# Binding a helical surface of a retrotransposon gag domain

The surface this binder covers is built from several helices and the loops beside them. It has exposed aromatic and aliphatic side chains, with acidic residues along one side and a small basic patch on another. It belongs to a retrotransposon gag domain-containing protein from Austropuccinia psidii MF-1, and the binder is a 63-residue miniprotein with three helices. All structures and binding outcomes here are predictions, with no experimental measurements behind them.

Target sequence: MLMNKARSPSKYQDGDNISYSEKESLKQLPEASSWPKFSGTGEYDHLELIDYIDGLFIDIPSIPDYWITARINKALKAHASIWYTEMKEIHGRKNWPWWKSQIMQKYSNGTWIWQKAIAFENDKDSVDKDLYDWCFRQSERLAAIDPQMNIQIRKNKILTQLPGELEHAVKCRCNQN

Starting binder: MSWRDLPPEERLRRVRLAIELLDLLLDGSEERDERLFRFLREHGGVSPSTFRRILRRRRRRRR

Here is the predicted structure of the unmutated complex.
């Protein structure tokens, strides 16, 4: 009768029934050792990891949340790995929205912003740098420093990292026209 | 390597590409996302890892 139907495989599994679609989702999950990493020291990029994990839930919509959150520590180094372990001991199992909020709160701080500002000023363009990656890095650094910065001001600040090339480009355009 | 080791035409091309790329990167409109990704494919300079990072960032920002 109903009592026998209450026996659940949860005591022999992680407490969840895993559907066929969830098992197929686990096969799609890239190894966590390949995920973007951050240390929590220096110029780190916790936002890249957050964007990556947000993307996993979009690209694999049936994936159980805890399969991802249990693997976060493999993407963490040094201070961030220790912090994750401490938070897990204190709070137990938490979902991705909770972890995303905690990572944002802990690692989007004044020291991180200052490291982005230093990196922005020191990372002048050079012929050896990939232009697309350099422009993306510099734009992301400015977004971290001041998310409300006017778009034209951001563009101009990045272009001054090419002072000689900007001067030559303006002069060359005038001469060619 | 120094900028003076490149021909002037290549230096100018890099500045023009930077200007166009920054216009597309910094404008968050959905129409500009499509143009940005087309620009990145057509110009062929972006690494696969950088392209994926840009894609993920723009996709999530638009939500």
């Amino acid at each position: 009768m109903l009592m026998n139907k209450a026996r659940s495989p949860s005591k022999y599994q992680d407490g969840d029934n895993i559907s066929y679609s969830e098992k197929e989702s686990l096969k799609q999950l890239p190894e966590a050792s390949s995920w973007p990493k951050f240390s929590g020291t220096g110029e780190y990029d916790h936002l890249e990891l957050i964007d990556y994990i947000d993307g996993l839930f979009i690209d694999i919509p049936s994936i159980p949340d805890y399969w991802i959150t249990a693997r976060i520590n493999k993407a963490l180094k040094a201070h961030a790995s220790i912090w994750y372990t401490e938070m897990k001991e204190i709070h137990g199992r938490k979902n991705w929205p909770w972890w995303k909020s905690q990572i944002m709160q802990k690692y989007s701080n004044g020291t991180w912003i200052w490291q982005k500002a230093i990196a922005f000023e020191n990372d002048k363009d050079s012929v050896d740098k990939d232009l697309y990656d350099w422009c993306f890095r510099q734009s992301e650094r400015l977004a971290a420093i001041d998310p409300q910065m006017n778009i034209q001001i951001r563009k101009n600040k990045i272009l001054t990292q090419l002072p000689g090339e900007l001067e030559h480009a303006v002069k060359c355009r005038c001469n060619q026209n | 390597m120094s900028w003076r080791d490149l021909p002037p035409e290549e230096r100018l091309r890099r500045v023009r590409l930077a200007i166009e790329l920054l216009d597309l990167l910094l404008d968050g409109s959905e129409e500009r996302d499509e143009r940005l990704f087309r620009f990145l494919r057509e110009h062929g300079g972006v690494s696969p890892s950088t392209f994926r990072r840009i894609l993920r960032r723009r996709r999530r920002r638009r939500r």

At the start, binder helix 1 lies across target L131, Y132, C135, F136, K155 and L159. Helix 2 and the following loop gather around target Y132, while the arginine-rich helix 3 faces target E48, D51 and E140. Each variant carries one or more binder mutations and is compared with the running best from which it is made, initially the starting design.

## The aromatic patch and the helix 1 face

Is I54->M predicted to be harmful or helpful to the complex?

Result: Harmful, so the starting design stays. In helix 3, methionine rests on target F136 just as isoleucine does, while neighbouring binder R53 trades a salt bridge with target D133 for one with E140. A more flexible side chain may cost more to hold in place here, but the contacts give no clear explanation.

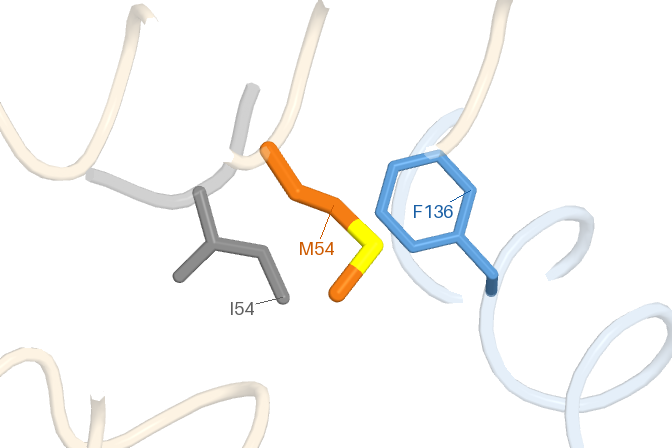
I54->M beside target F136, with the old side chain gray, the new one orange and target residues blue. Only one of the repeated predictions is pictured each time, with dashes for its possible hydrogen bonds; only those that persist from model to model count as bonds in the text.

Do S2->A, V15->F and V46->A together affect how the binder binds the target?

Result: They seem to: predicted binding weakens, and the variant is dropped. Binder F15, in helix 1, reaches target L159, L162, L166 and V170, where valine only grazes L166. In the loops, binder A46 loses most of valine's contact with target Y132, and position 2 loses its faint touch on target V127. Looser packing around that tyrosine could outweigh the new contacts, though no mutation is tested alone.

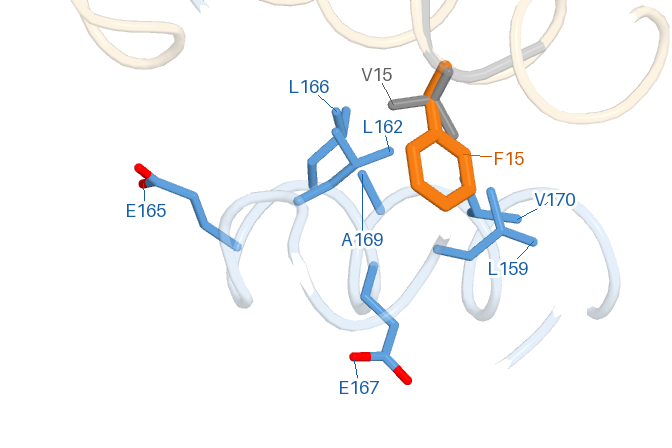
V15->F among target L159, L162, L166 and V170.

Is predicted binding impaired by L26->G?

Result: Yes, severely, so leucine stays. Binder L26, in helix 1, lies against target R154 and K155, whose long side chains offer nonpolar stems beneath their charged tips. Glycine only brushes target I151 and R154. It probably leaves a gap, and it also tends to destabilize helices.

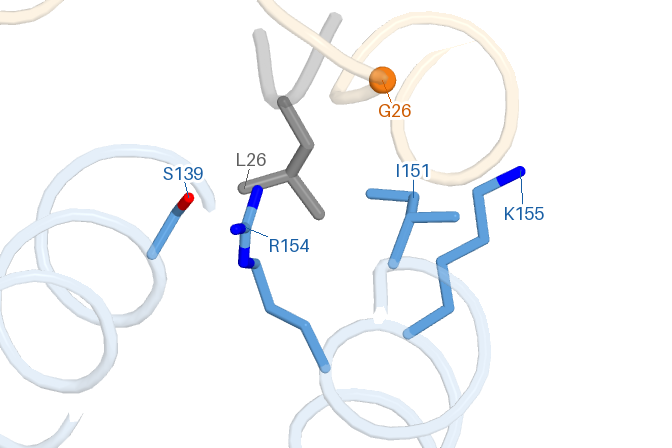
L26->G near target S139, I151, R154 and K155.

Is the L21->F variant expected to bind less or more avidly than the running best?

Result: More avidly, and it becomes the running best. Both side chains reach from helix 1 to target Y132 and C135, but the broader aromatic ring plausibly fills that space better. The surroundings shift too: binder L17 moves from target L131 to Y132, and binder S47 gains hydrogen bonding to target D133.

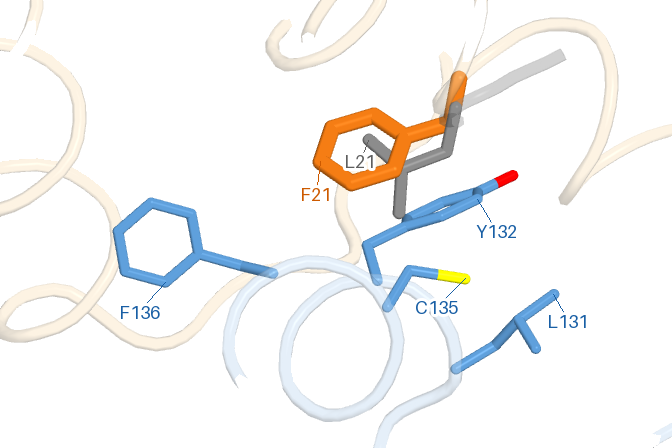
L21->F beside target L131, Y132, C135 and F136.

Suppose the budget covers only variants that improve predicted binding. Does V15->T qualify?

Result: It doesn't; predicted binding is about flat, and the running best is unchanged. Binder V15 sits against target L162 in this background, whereas the similarly sized but more polar threonine only skims target L162, G164 and E165. The valine contact appears to contribute little.

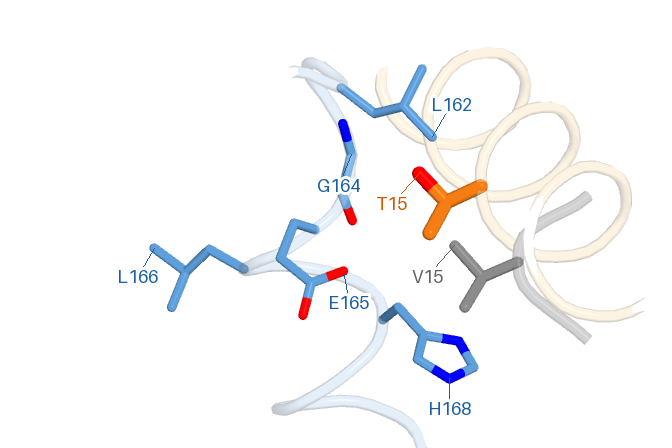
V15->T near target L162, G164, E165 and L166.

## The charged borders and the packing between them

Are R16->E, L25->Y and R57->A together harmful or helpful to the modelled complex?

Result: Helpful, and all three are carried forward. In helix 1, binder E16 forms a salt bridge with target K171, where arginine has no lasting partner. Binder Y25 keeps leucine's contact with target F136, adds S139 and hydrogen-bonds to E140. In helix 3, binder A57 gives up arginine's salt bridges to target D51 and E140 and rests on F136. Better charge matching and the tyrosine hydroxyl are plausible gains, but their shares cannot be separated.

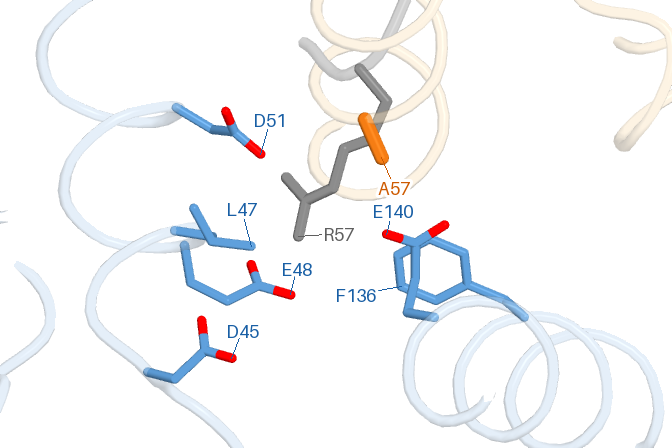
R57->A near target D51, F136 and E140.

Does combining R11->Q, E16->K and L40->V affect binding?

Result: It seems to: computed binding weakens, so none is kept. Helix 1 loses the salt bridges from binder R11 to target E167 and from binder E16 to target K171, which a lysine would tend to repel. In helix 2, the shorter valine no longer reaches target Y132. Any of these losses could contribute.

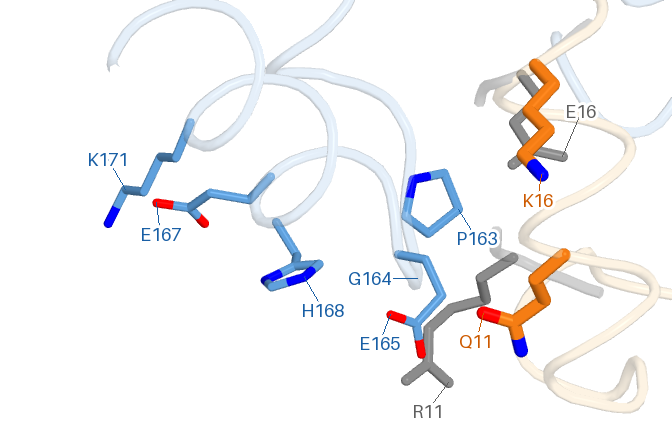
R11->Q and E16->K near target P163, G164, E167 and K171.

Is binding impaired by S2->K, V15->T and I54->M together?

Result: Not at all; it is predicted to be enhanced, and this becomes the running best. Binder position 2 still only grazes target V127, and position 54 still meets target F136. Binder T15 exchanges valine's packing on target L162, G164, E165 and H168 for glancing contacts with L162, L166 and V170. The contacts don't explain the gain. Alone in earlier backgrounds, V15->T is neutral and I54->M harmful, so either the lysine or the changed context may matter.

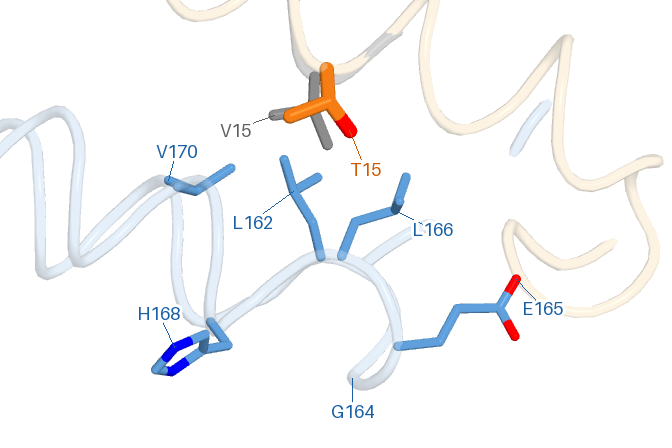
V15->T beside target L162, E165, L166, H168 and V170.

## The basic patch and target Y132

Should the L26->I variant bind less or more avidly than the running best?

Result: Less avidly, by prediction, so it is set aside. Leucine now contacts target I151 and K155, and isoleucine touches S139 and R154 as well. Touching more residues need not mean fitting better: isoleucine branches next to the backbone, which may suit this helical site less well.

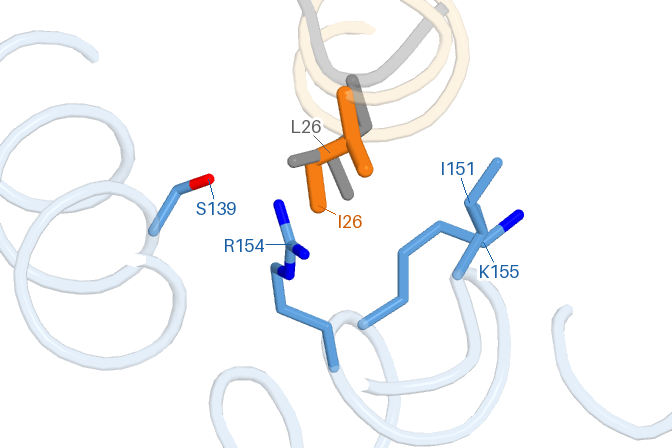
L26->I among target S139, I151, R154 and K155.

If only gains in predicted binding are worth paying for, does H43->N qualify?

Result: It doesn't; predicted binding goes down, and histidine stays. In the loop after helix 2, both residues make a backbone hydrogen bond to target Y132, but only histidine also packs against it. This suggests that the ring itself contributes.

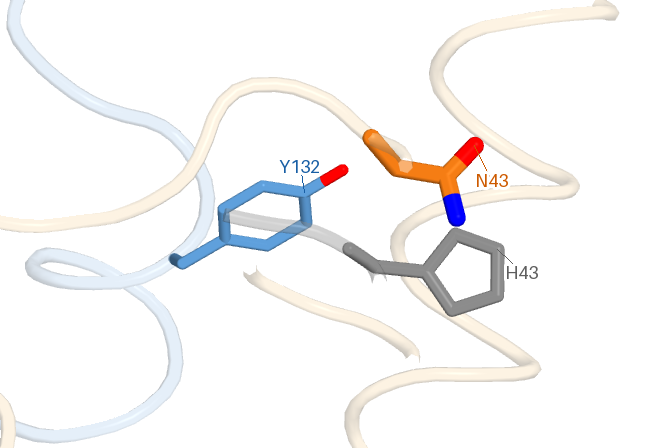
H43->N beside target Y132.

Is the combination of K2->S, L26->F and A57->R predicted to harm or help the complex?

Result: It harms it, and the running best stands. Binder R57 regains its salt bridges to target D51 and E140, binder F26 adds target R154 to leucine's partners, and binder S2 loses the faint touch on target V127. Meanwhile, binder L22 loses target C135 and binder Y25 loses target S139. The bulkier ring may disturb the seating of helix 1, although the two reversions could also be responsible.

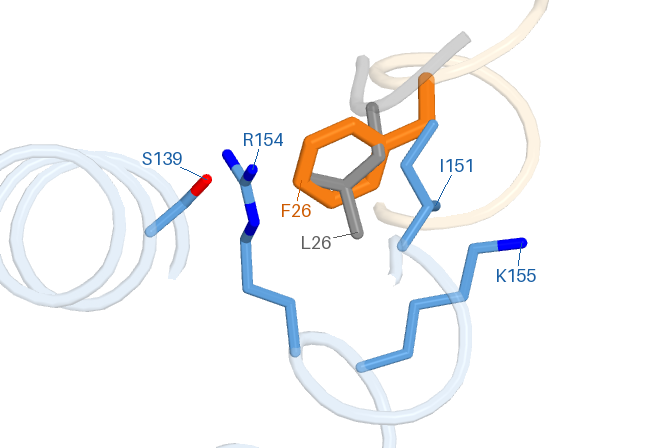
L26->F near target S139, I151, R154 and K155.

Does L26->Y change how the binder binds the target?

Result: It seems to: predicted binding weakens sharply, and leucine is retained. Tyrosine keeps contact with target I151 and K155, adds R154 and hydrogen-bonds to S139, while distant binder R60 loses target L47. With glycine and isoleucine also faring worse, the likely lesson is that this site prefers leucine's size and shape, and an added hydrogen bond does not make up for a poorer fit.

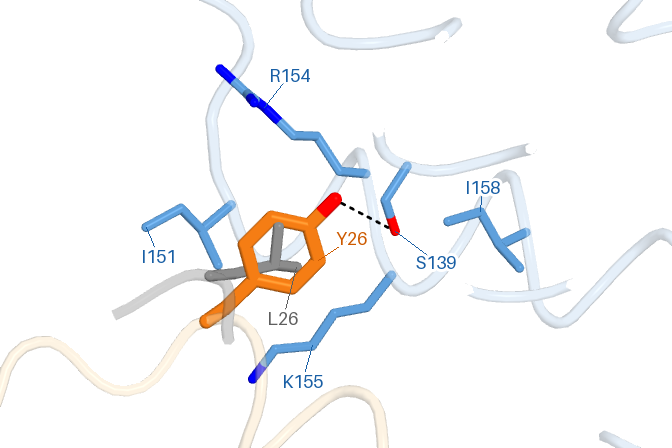
L26->Y among target S139, I151, R154, K155 and I158.

## The outer edges of the interface

Is modelled binding impaired by R4->I, R11->M and R61->F?

Result: Yes, greatly, and all three arginines stay. Binder position 4, in the opening loop, has no stable target contact either way. Binder M11 still lies on target P163 but cannot keep the salt bridge to E165. In helix 3, binder F61 swaps a salt bridge with target E140 for packing on R154, and binder R56 slips off target D51 and Y52. Nonpolar contacts appear to be a poor substitute for these charge pairs.

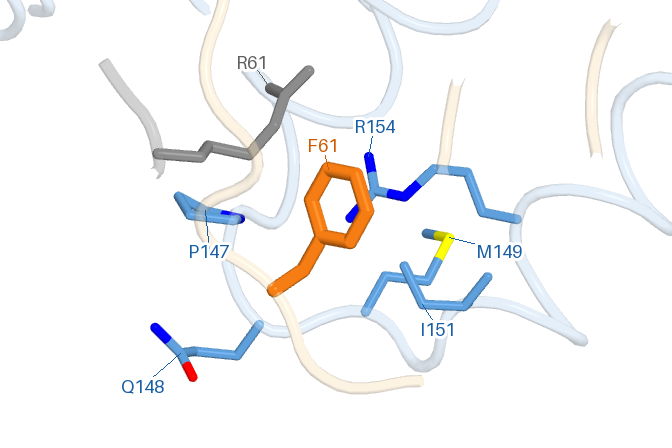
R61->F near target P147, M149, I151 and R154, with the old binder laid onto the new pose.

Is the variant with R14->W, D23->L and R56->F expected to bind less or more avidly than the running best?

Result: Far less avidly, so it is discarded. In the running best, binder R14 rests on target L131, binder D23 pairs with target K155, and binder R56 lies against target D51 and Y52. The variant cannot be placed reliably on the target, so its contacts are unknown. Replacing charged residues with bulky hydrophobic ones may spoil the match to this partly charged surface.

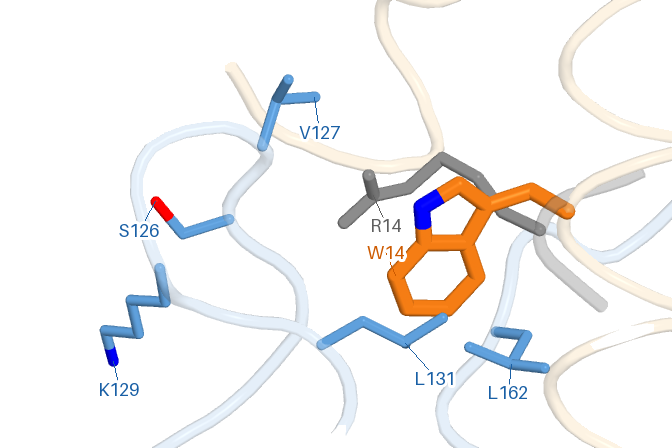
R14->W near target S126, V127, K129 and L131, with the variant laid onto the earlier design's pose.

## The hydrophobic centre and the acidic flank

With funds only for variants predicted to bind better, does the set R11->A, L22->Q and L26->F qualify?

Result: It doesn't; predicted binding falls steeply, and nothing is carried forward. Binder L22, in helix 1, nestles among target C135, K155, I158 and L159, of which glutamine keeps only I158. Binder A11 loses target P163 and the E165 salt bridge, touching L166 instead, and binder F26 shifts from target I151 and K155 to S139 and R154. A polar amide in a largely nonpolar site is a likely cost, though it is not isolated here.

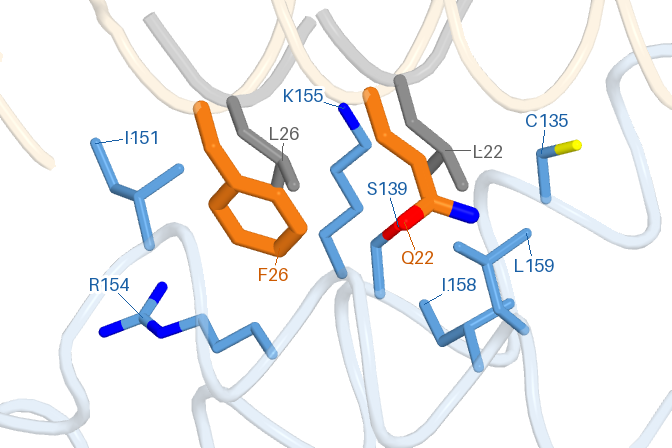
L22->Q and L26->F near target C135, S139, R154, K155, I158 and L159.

Are I19->F, L26->M and H43->Y together harmful or helpful to the predicted complex?

Result: Very harmful, so the running best holds. Binder F19, in helix 1, meets target L159 as isoleucine does, and binder M26 adds target S139 and R154 to leucine's partners. Binder Y43 keeps the backbone hydrogen bond to target Y132 but loses histidine's packing there. The outcome agrees with the single mutations at binder positions 26 and 43, while the effect of F19 remains unknown.

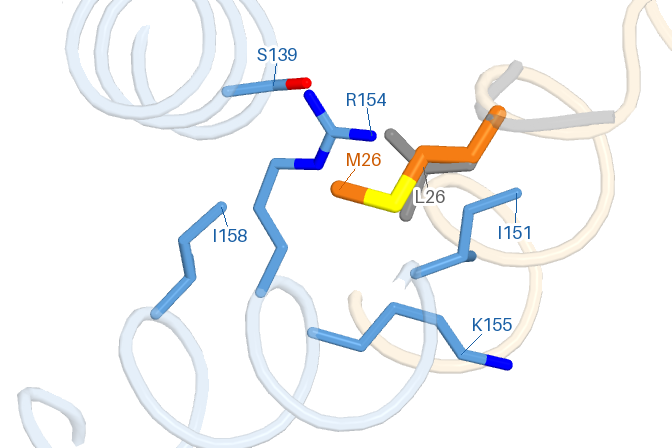
L26->M among target S139, I151, R154, K155 and I158.

Do F39->M, R56->H and R60->A together affect binding to the target?

Result: They seem to: predicted binding is much weaker, and they are not kept. In helix 2, methionine retains phenylalanine's contact with target Y132. Binder H56 and A60 only graze target D51, whereas binder R56 lies on target D51 and Y52, and binder R60 touches target L47 and forms salt bridges with D51 and E140. Binder Y25 also loses its hydrogen bond to target E140. Removing long, positive side chains from this acidic flank plausibly loosens helix 3, though the methionine may contribute too.

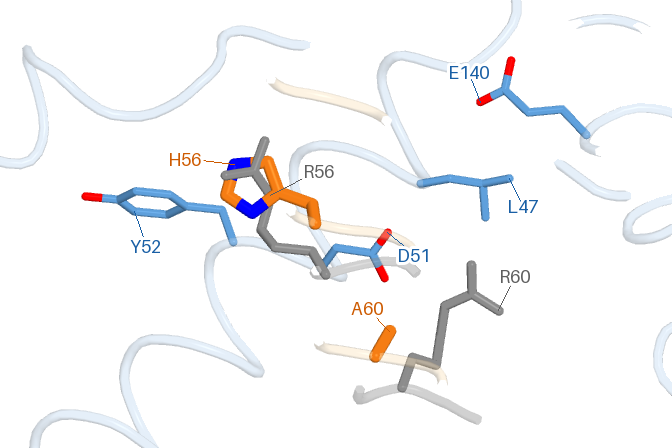
R60->A and R56->H near target L47, D51, Y52 and E140.

## The whole interface

The best design overall is the one reached by adding S2->K, V15->T and I54->M to the earlier L21->F, R16->E, L25->Y and R57->A. It is predicted to bind far better than the start, and its interface is modelled with confidence.

Final binder: MKWRDLPPEERLRRTELAIEFLDLYLDGSEERDERLFRFLREHGGVSPSTFRRMLRARRRRRR

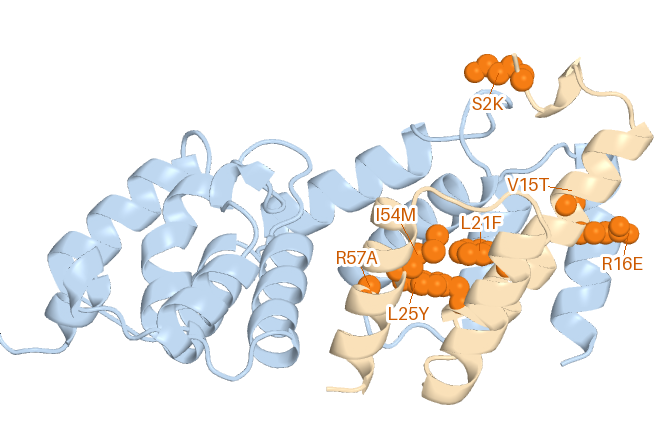
The final complex, with the target pale blue, the binder pale orange and side chains that differ from the start as orange spheres.

The predictions favor a closely fitted, mostly hydrophobic face on binder helix 1. That means phenylalanine at position 21 against target Y132, C135 and F136, leucine at 22 against target C135, I158 and L159, and leucine at 26 against target I151 and K155. Tyrosine at binder position 25 can both pack on target F136 and hydrogen-bond to E140. Binder F39, L40, H43 and V46 surround target Y132 with rings and aliphatic side chains. Single mutations support binder F21, L26 and H43, while the evidence for the rest comes from combined changes.

Around this centre, the predictions favor matched charges: binder R11 near target E165, binder D23 against target K155, and arginines at binder positions 56, 60 and 61 along target D51 and E140. Not every salt bridge is needed, since the best design does without binder R57.

They argue against replacing binder L26, making position 22 polar, thinning the packing around target Y132, or exchanging several charged border residues for uncharged ones at once. Extra contacts alone are a poor guide, because on this surface side chains that touch more of the target often come with weaker predicted binding.